Student: The target is a VapC family toxin from a type II toxin-antitoxin system of a candidate division NC10 bacterium: MSVGEYVTDTQALLRYSGLSAGRLSPPARRIFRRCEEGRDNIIVPTIVAWETGLLAEDGAITLRPSFAQWWDTLASIPNYNIHPLDIEVVKAAYGLTILTDPSDRLIVATALALDLPLITADSRITDSGLVRVVW

The starting binder is a nanobody, numbered sequentially along its chain: QVQLQESGGGLVQSGGSLRLSCAASRNDIDFAEMGWYRQAPGNQRELVASITFFGGKDYVDSVKGRFTISRDIAENTVYLQMNSLNPEDTAVYYCKGSRTEDGKEVDYWGKGTQVTVSS

Predicted complex (target, then binder):
């Protein structure tokens, strides 16, 4: 049995967890469901946590009971792995200038550094051809 | 449109146990948080227990150690195991689910289930 490994972007995680109105595509939802079943691994770039913090500060989402506790709970779940923003990610991000959003750049760079597909609905990322995309 | 349906309420003697269930009518609508609230006659509706999507739990002090909340994400169902019940637990218990829609938190409520604890 092969175990799939996938990097999530911020919106995919928020849609799955009820914090965004948008829907996941059927393939993306299947990956998250397989992760809940212990069959797939979801890699969460640390920059995703940064983005959720900004969204919470703006009032666009609410992370309960607190920002820190919400993330501690996710990090404790088997098959969810938070990947640090380390020098290897930064090196992979260097030169990805077609992606003007720093967060998108670091998310894509995380997937590149790990040589893993990225779960994203973002057409700019898909059309860039920089990384394998699942949606 | 999603609806929440409670079950498992009833009459039980002091010291007894009950298990409440709350199922969403759809399993493709995910809640950022689900929980149980209760309302006794003459009182405001109060939080009993809540659980976030990834499993963070919160309880009111009066039920800590006696009640356990859990959820089945795949079945979109939340449970409340109530042990060591006493008459002060008598109330209508309501299920609540919340999620973000159009940048705003939206609450969905069940119609409630009566729990009556006799001495």
């Amino acid at each position: 049995m092969s175990v799939g490994e996938y990097v999530t972007d911020t919106q995919a995680l928020l849609r799955y967890s009820g914090l965004s109105a948008g829907r996941l595509s059927p393939p993306a939802r299947r990956i998250f469901r397989r992760c809940e079943e212990g069959r797939d691994n979801i890699i969460v770039p640390t920059i995703v946590a940064w983005e959720t913090g900004l969204l919470a500060e703006d009032g666009a989402i609410t992370l309960r009971p607190s920002f820190a506790q919400w993330w501690d709970t996710l990090a404790s779940i088997p098959n969810y792995n938070i990947h640090p923003l380390d020098i290897e990610v930064v090196k992979a991000a260097y030169g990805l200038t077609i992606l003007t959003d720093p967060s998108d750049r670091l998310i894509v760079a995380t997937a590149l550094a790990l040589d893993l597909p990225l779960i994203t609905a973002d057409s700019r990322i898909t059309d860039s051809g920089l990384v394998r995309v699942v949606w | 449109q999603v609806q929440l349906q409670e079950s498992g309420g009833g009459l039980v003697q002091s010291g007894g146990s009950l298990r409440l269930s709350c199922a969403a009518s759809r399993n493709d609508i995910d809640f950022a948080e689900m929980g149980w609230y209760r309302q006794a006659p003459g009182n405001q509706r109060e939080l009993v227990a809540s659980i976030t999507f990834f499993g963070g739990k919160d309880y009111v002090d009066s039920v800590k150690g006696r009640f356990t909340i859990s959820r089945d994400i795949a079945e979109n169902t939340v449970y409340l195991q109530m042990n060591s019940l006493n008459p002060e637990d008598t109330a209508v218990y309501y299920c609540k689910g919340s999620r973000t829609e159009d940048g705003k938190e939206v609450d969905y409520w069940g119609k409630g289930t009566q729990v009556t604890v006799s001495s």

Where does it sit?

Tutor: On a patch of target helices and loops that includes Tyr16 through Leu24, Arg29, Arg64, Pro65, Trp70, Thr73 and Leu74. All structures and binding effects here are computed, and none is measured.

Student: What does Gly55Gln/Thr100Lys do? In CDR2, Gly55 grazes target Thr73. In CDR3, Thr100 rests on target Leu19 and shares a backbone hydrogen bond with Gly18.

Tutor: Predicted binding is greatly reduced, and no reliable pose emerges. Either larger side chain could crowd the interface, but their effects cannot be separated.

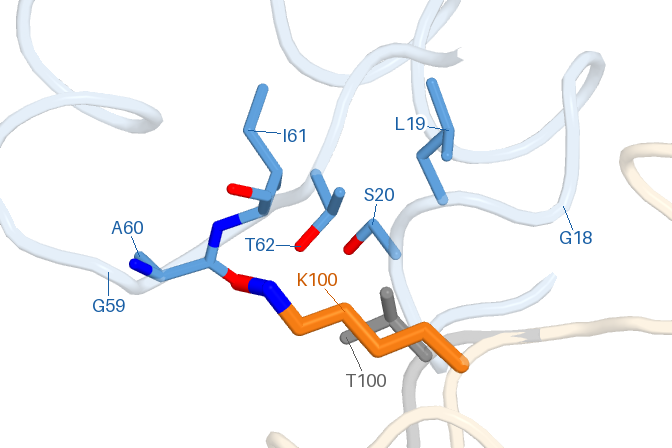
Thr100Lys near target Gly18 and Leu19, with the old side chain gray, the new one orange and target residues blue. In every panel, a dashed line is a polar contact in that particular model; a bond that most other predictions lack is treated as absent in the text.

Student: And Gly56Leu, at a CDR2 glycine that only brushes target Thr73?

Tutor: Predicted binding is essentially unchanged. Leucine reaches target Pro65, but other contacts come and go, perhaps offsetting that gain.

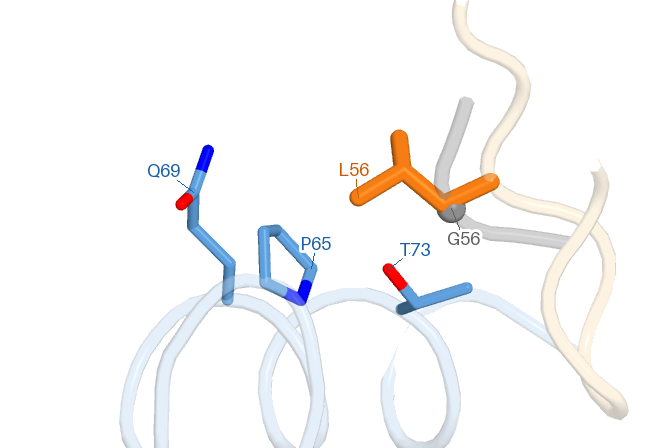
Gly56Leu with target Pro65, Gln69 and Thr73.

Student: Thr52 in CDR2 leans on target Arg64. What about Thr52Gly?

Tutor: The predicted effect is neutral. Glycine keeps no lasting contact, so that packing seems dispensable.

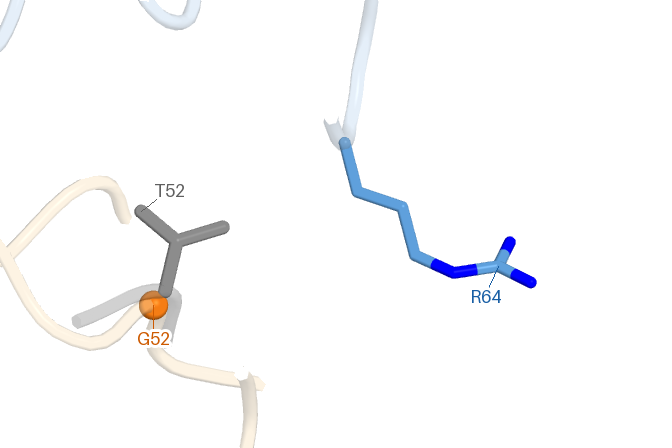
Thr52Gly beside target Arg64.

Student: In CDR1, Asp28 and Asp30 form salt bridges with target Arg23 and Arg29, respectively. How does Asp28Trp/Asp30Thr fare?

Tutor: It is predicted to destabilize the complex severely, leaving no trustworthy pose. Removing both acids facing these arginines is a plausible cause, as is tryptophan's bulk.

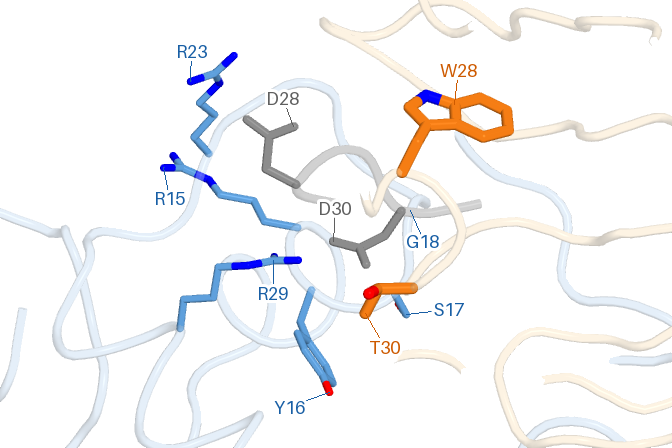
Asp28Trp/Asp30Thr laid onto the earlier pose, near target Arg23 and Arg29.

Student: What about Phe53Met/Phe54Glu in CDR2? Phe53 lies against target Tyr16 and Ser17, and Phe54 against Leu13, Ser17, Trp70, Leu74, Ile77 and Tyr80.

Tutor: The predicted effect is strongly negative, with no dependable pose. Burying glutamate in a greasy pocket would be costly, though losing the Phe53 ring may also matter.

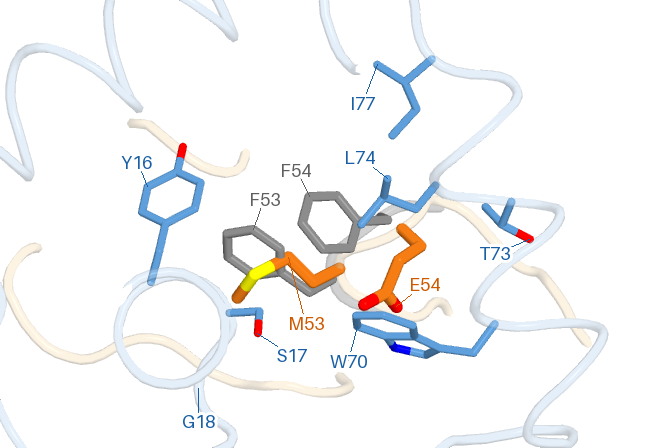
Phe53Met/Phe54Glu laid onto the earlier pose, near target Tyr16, Trp70 and Leu74.

Student: And Phe54Arg alone, in that pocket?

Tutor: Predicted binding falls sharply, and the pose is again uncertain. The pocket probably cannot compensate a buried charge for the water it gives up.

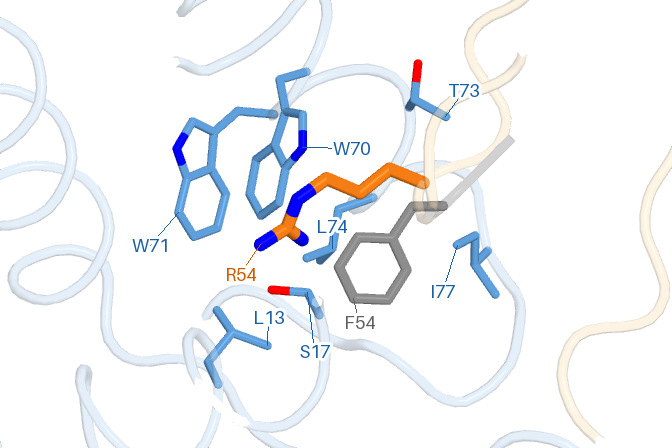
Phe54Arg laid onto the earlier pose, near target Trp70, Leu74 and Ile77.

Student: Asp58 in CDR2 has no lasting target contact. What does Asp58Phe do?

Tutor: It leaves predicted binding about the same. The ring finds no partner either, so the starting design remains the template.

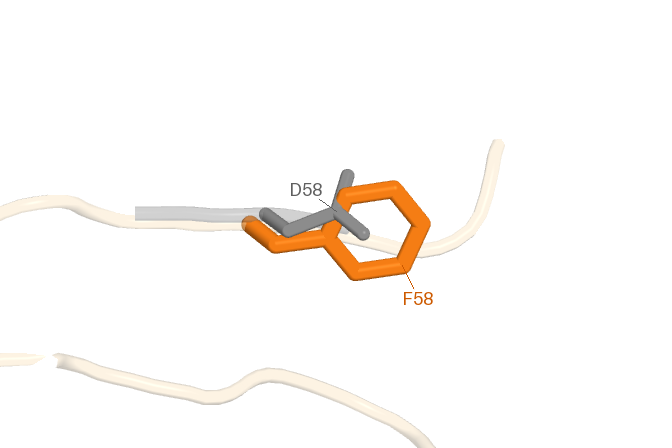
Asp58Phe, with no target residue close enough to draw.

Student: What about Phe54Val, replacing the ring beside target Trp70 and Leu74?

Tutor: Predicted binding is improved, and this mutant becomes the template. Valine touches target Trp70, Thr73 and Leu74, while binder Asp30 and framework Ile73 now meet target Tyr16. A smaller nonpolar side chain may let the surrounding surface settle better.

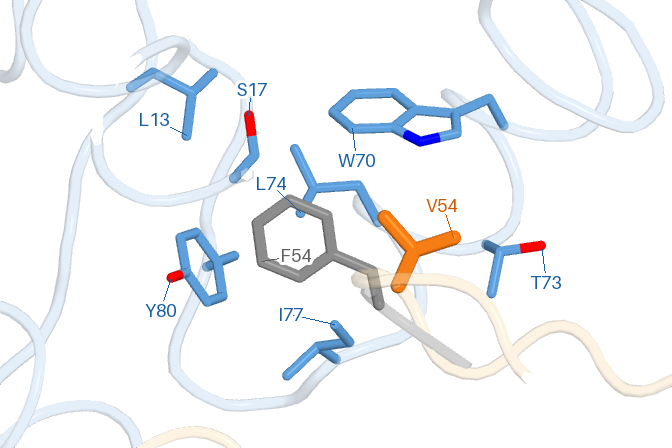
Phe54Val with target Trp70, Thr73 and Leu74.

Student: And Asp30Tyr/Val54Ile? Asp30 touches target Tyr16 and pairs with Arg29, and Val54 sits as you described.

Tutor: The pair is predicted to boost binding, and both changes enter the template. Tyr30 packs against target Tyr16, Leu24 and Arg29, and Ile54 against Trp70 and Thr73. Binder Asp28 gains a backbone hydrogen bond with target Leu24, and Phe53 reaches target Trp70. Broader packing may outweigh the lost salt bridge, but neither change can be credited alone.

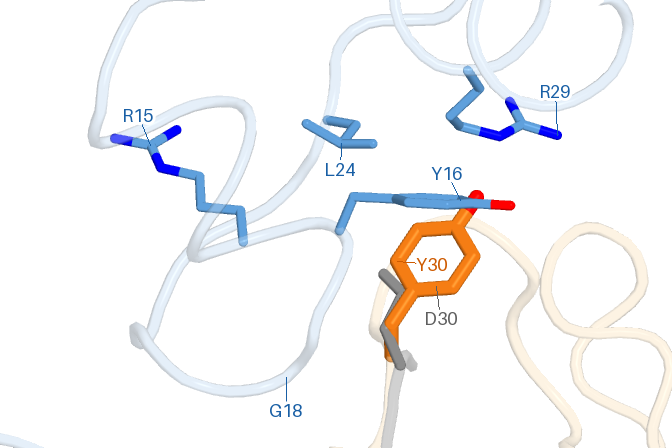
Asp30Tyr with target Tyr16, Leu24 and Arg29.

Student: Asn27 in CDR1 hydrogen-bonds to target Arg29. What happens with Asn27Ala?

Tutor: It is predicted to diminish binding greatly, and no convincing pose remains. Alanine lacks the amide, which may both hold the arginine and help shape the loop.

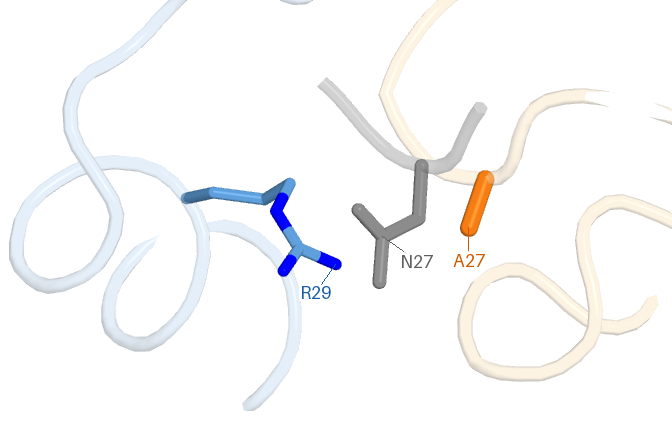
Asn27Ala beside target Arg29.

Student: How about Ala32Asn, where CDR1 rests on target Gly18?

Tutor: Predicted binding hardly moves. Asparagine touches target Gly18 and Leu19, and binder Glu33 regains a salt bridge with target Arg64, apparently without net benefit.

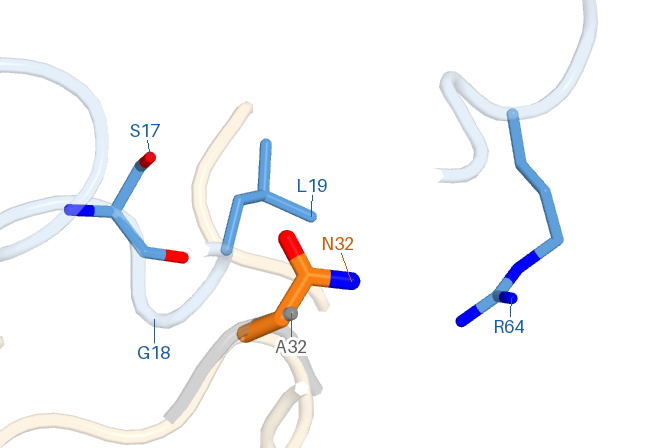
Ala32Asn with target Gly18, Leu19 and Arg64.

Student: Asp28 has its salt bridge to target Arg23 and its backbone bond to Leu24. What does Asp28Arg do?

Tutor: The predicted effect is heavily negative. Arginine packs against target Arg23 and Arg29, but both bonds disappear. Its positive charge near Arg29 probably turns attraction into repulsion.

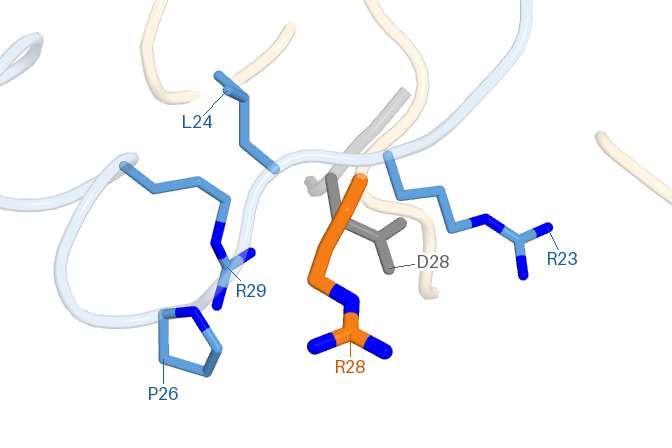
Asp28Arg with target Arg23, Leu24 and Arg29.

Student: And Tyr30Asn, replacing the ring against target Tyr16, Leu24 and Arg29?

Tutor: Predicted binding is much reduced. Asparagine hydrogen-bonds to the backbone of target Tyr16, but the ring's packing is gone, as is binder Asp28's bond to target Leu24. The ring seems to support its neighbors too.

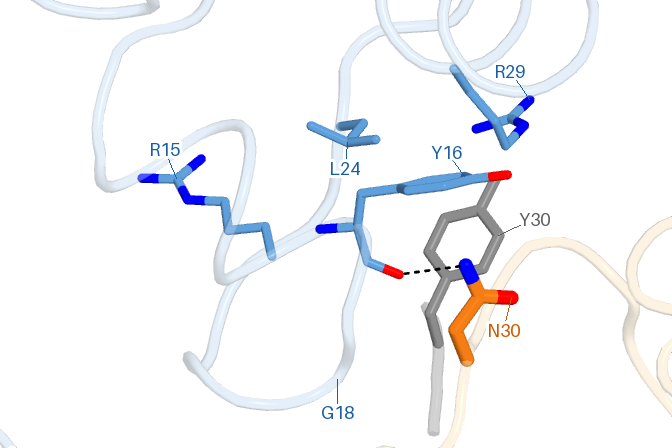
Tyr30Asn with target Tyr16, Leu24 and Arg29.

Student: Phe53 now touches target Tyr16, Ser17 and Trp70. What about Phe53Ile?

Tutor: That is predicted to destabilize the complex badly. Isoleucine keeps Tyr16 and Ser17 but loses Trp70, and CDR1 lets go of target Leu24. A short, branched chain probably cannot span this space as a flat ring does.

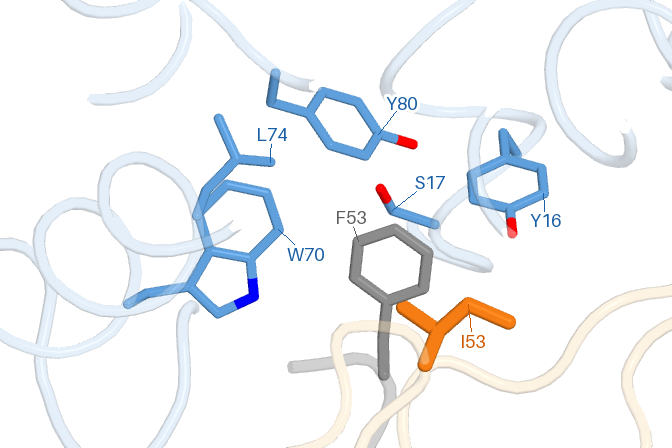
Phe53Ile with target Tyr16, Ser17 and Trp70.

Student: What does Gly56Leu do on this template, where the glycine has no steady contact?

Tutor: Here it is predicted to stabilize the complex, and it joins the template. Leucine meets target Pro65, as it did in the neutral mutant. Binder Asp72 no longer sits near like-charged target Glu36, though binder Glu75 loses a salt bridge to target Arg33. The changes at 30 and 54 may let the packing pay off, but the contacts do not settle why.

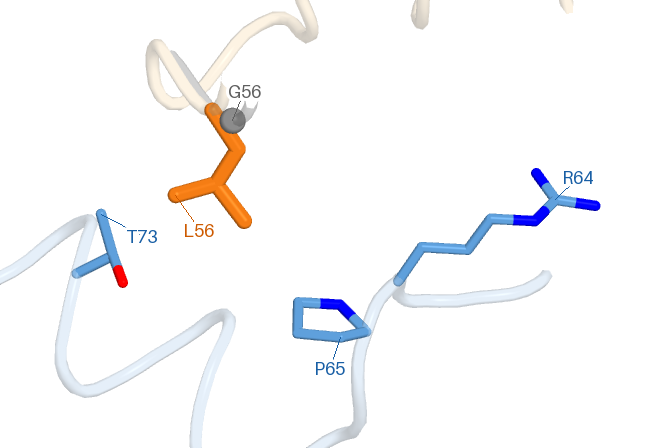
Gly56Leu with target Arg64, Pro65 and Thr73.

Student: Phe31 in CDR1 just skims target Ser17 and Gly18. And Phe31Tyr?

Tutor: Predicted binding is reduced. Tyrosine skims the same residues, so the contacts offer no explanation.

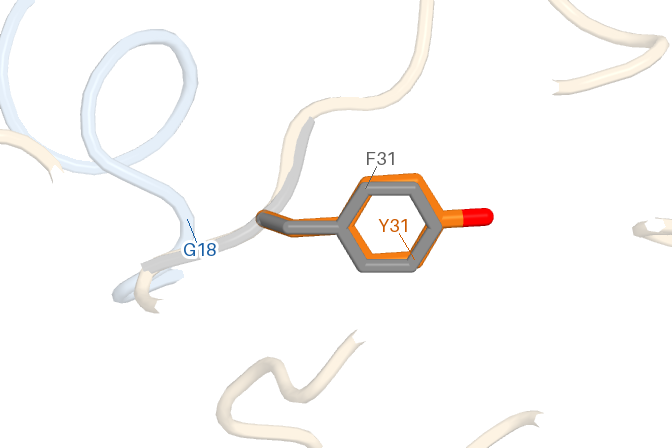
Phe31Tyr near target Gly18.

Student: What about Phe53Tyr, with the ring against target Tyr16, Ser17, Trp70 and Leu74?

Tutor: The predicted effect is negative. Tyrosine keeps that packing and hydrogen-bonds to target Tyr80, but binder Thr100 loses a backbone bond with target Ala21. Accommodating the hydroxyl may shift the binder and cost more than it earns.

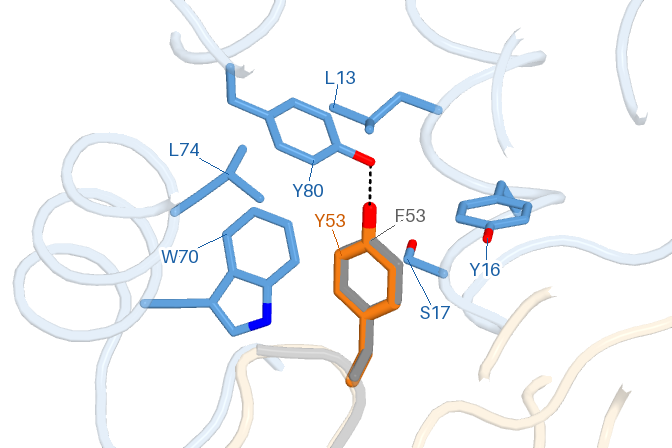
Phe53Tyr with target Tyr16, Trp70, Leu74 and Tyr80.

Student: Gly103 in CDR3 makes glancing contact with target Gly59 and Ala60. How does Gly103Ser fare?

Tutor: Predicted binding is practically unchanged, so the template stays. Serine rests on Ala60, a contact that seems too minor to matter.

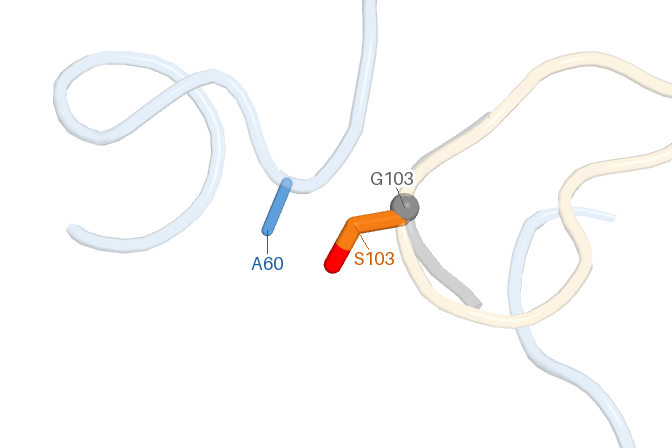
Gly103Ser beside target Ala60.

Student: Which design is best overall?

Tutor: The one carrying Asp30Tyr/Phe54Ile/Gly56Leu. Its interface is confidently modelled, and its predicted binding is far better than at the start: QVQLQESGGGLVQSGGSLRLSCAASRNDIYFAEMGWYRQAPGNQRELVASITFIGLKDYVDSVKGRFTISRDIAENTVYLQMNSLNPEDTAVYYCKGSRTEDGKEVDYWGKGTQVTVSS

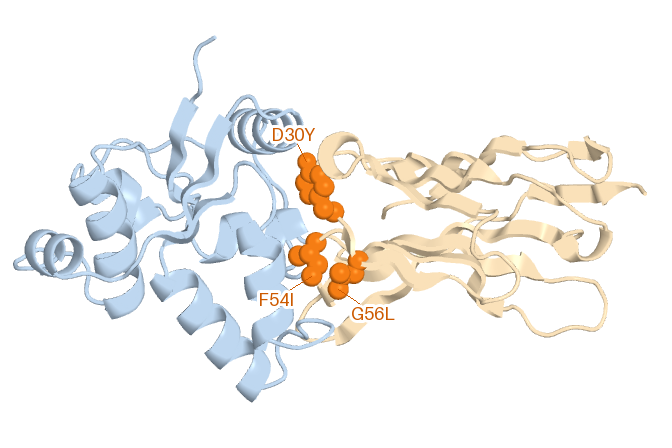
The final complex, with the target pale blue, the binder pale orange and side chains that differ from the start as orange spheres.

Student: So what does this target want from a binder?

Tutor: The predictions favor a nonpolar CDR2: phenylalanine at 53 between target Tyr16 and Trp70, valine or isoleucine at 54 against Trp70 and Thr73, and, in that setting, leucine at 56 on Pro65. In CDR1 they favor Asn27, Asp28 facing target Arg23, and tyrosine at 30 against target Tyr16, Leu24 and Arg29. Binder Thr100 holds the target backbone at Gly18 and Ala21, and Glu105 pairs with target Arg64, though neither is changed on its own. Binder positions 32, 52, 58 and 103 tolerate the changes tried.

The predictions argue against charge at 54, positive charge at 28, removing the amide at 27 or the rings at 30 and 53, and adding a hydroxyl to Phe31 or Phe53.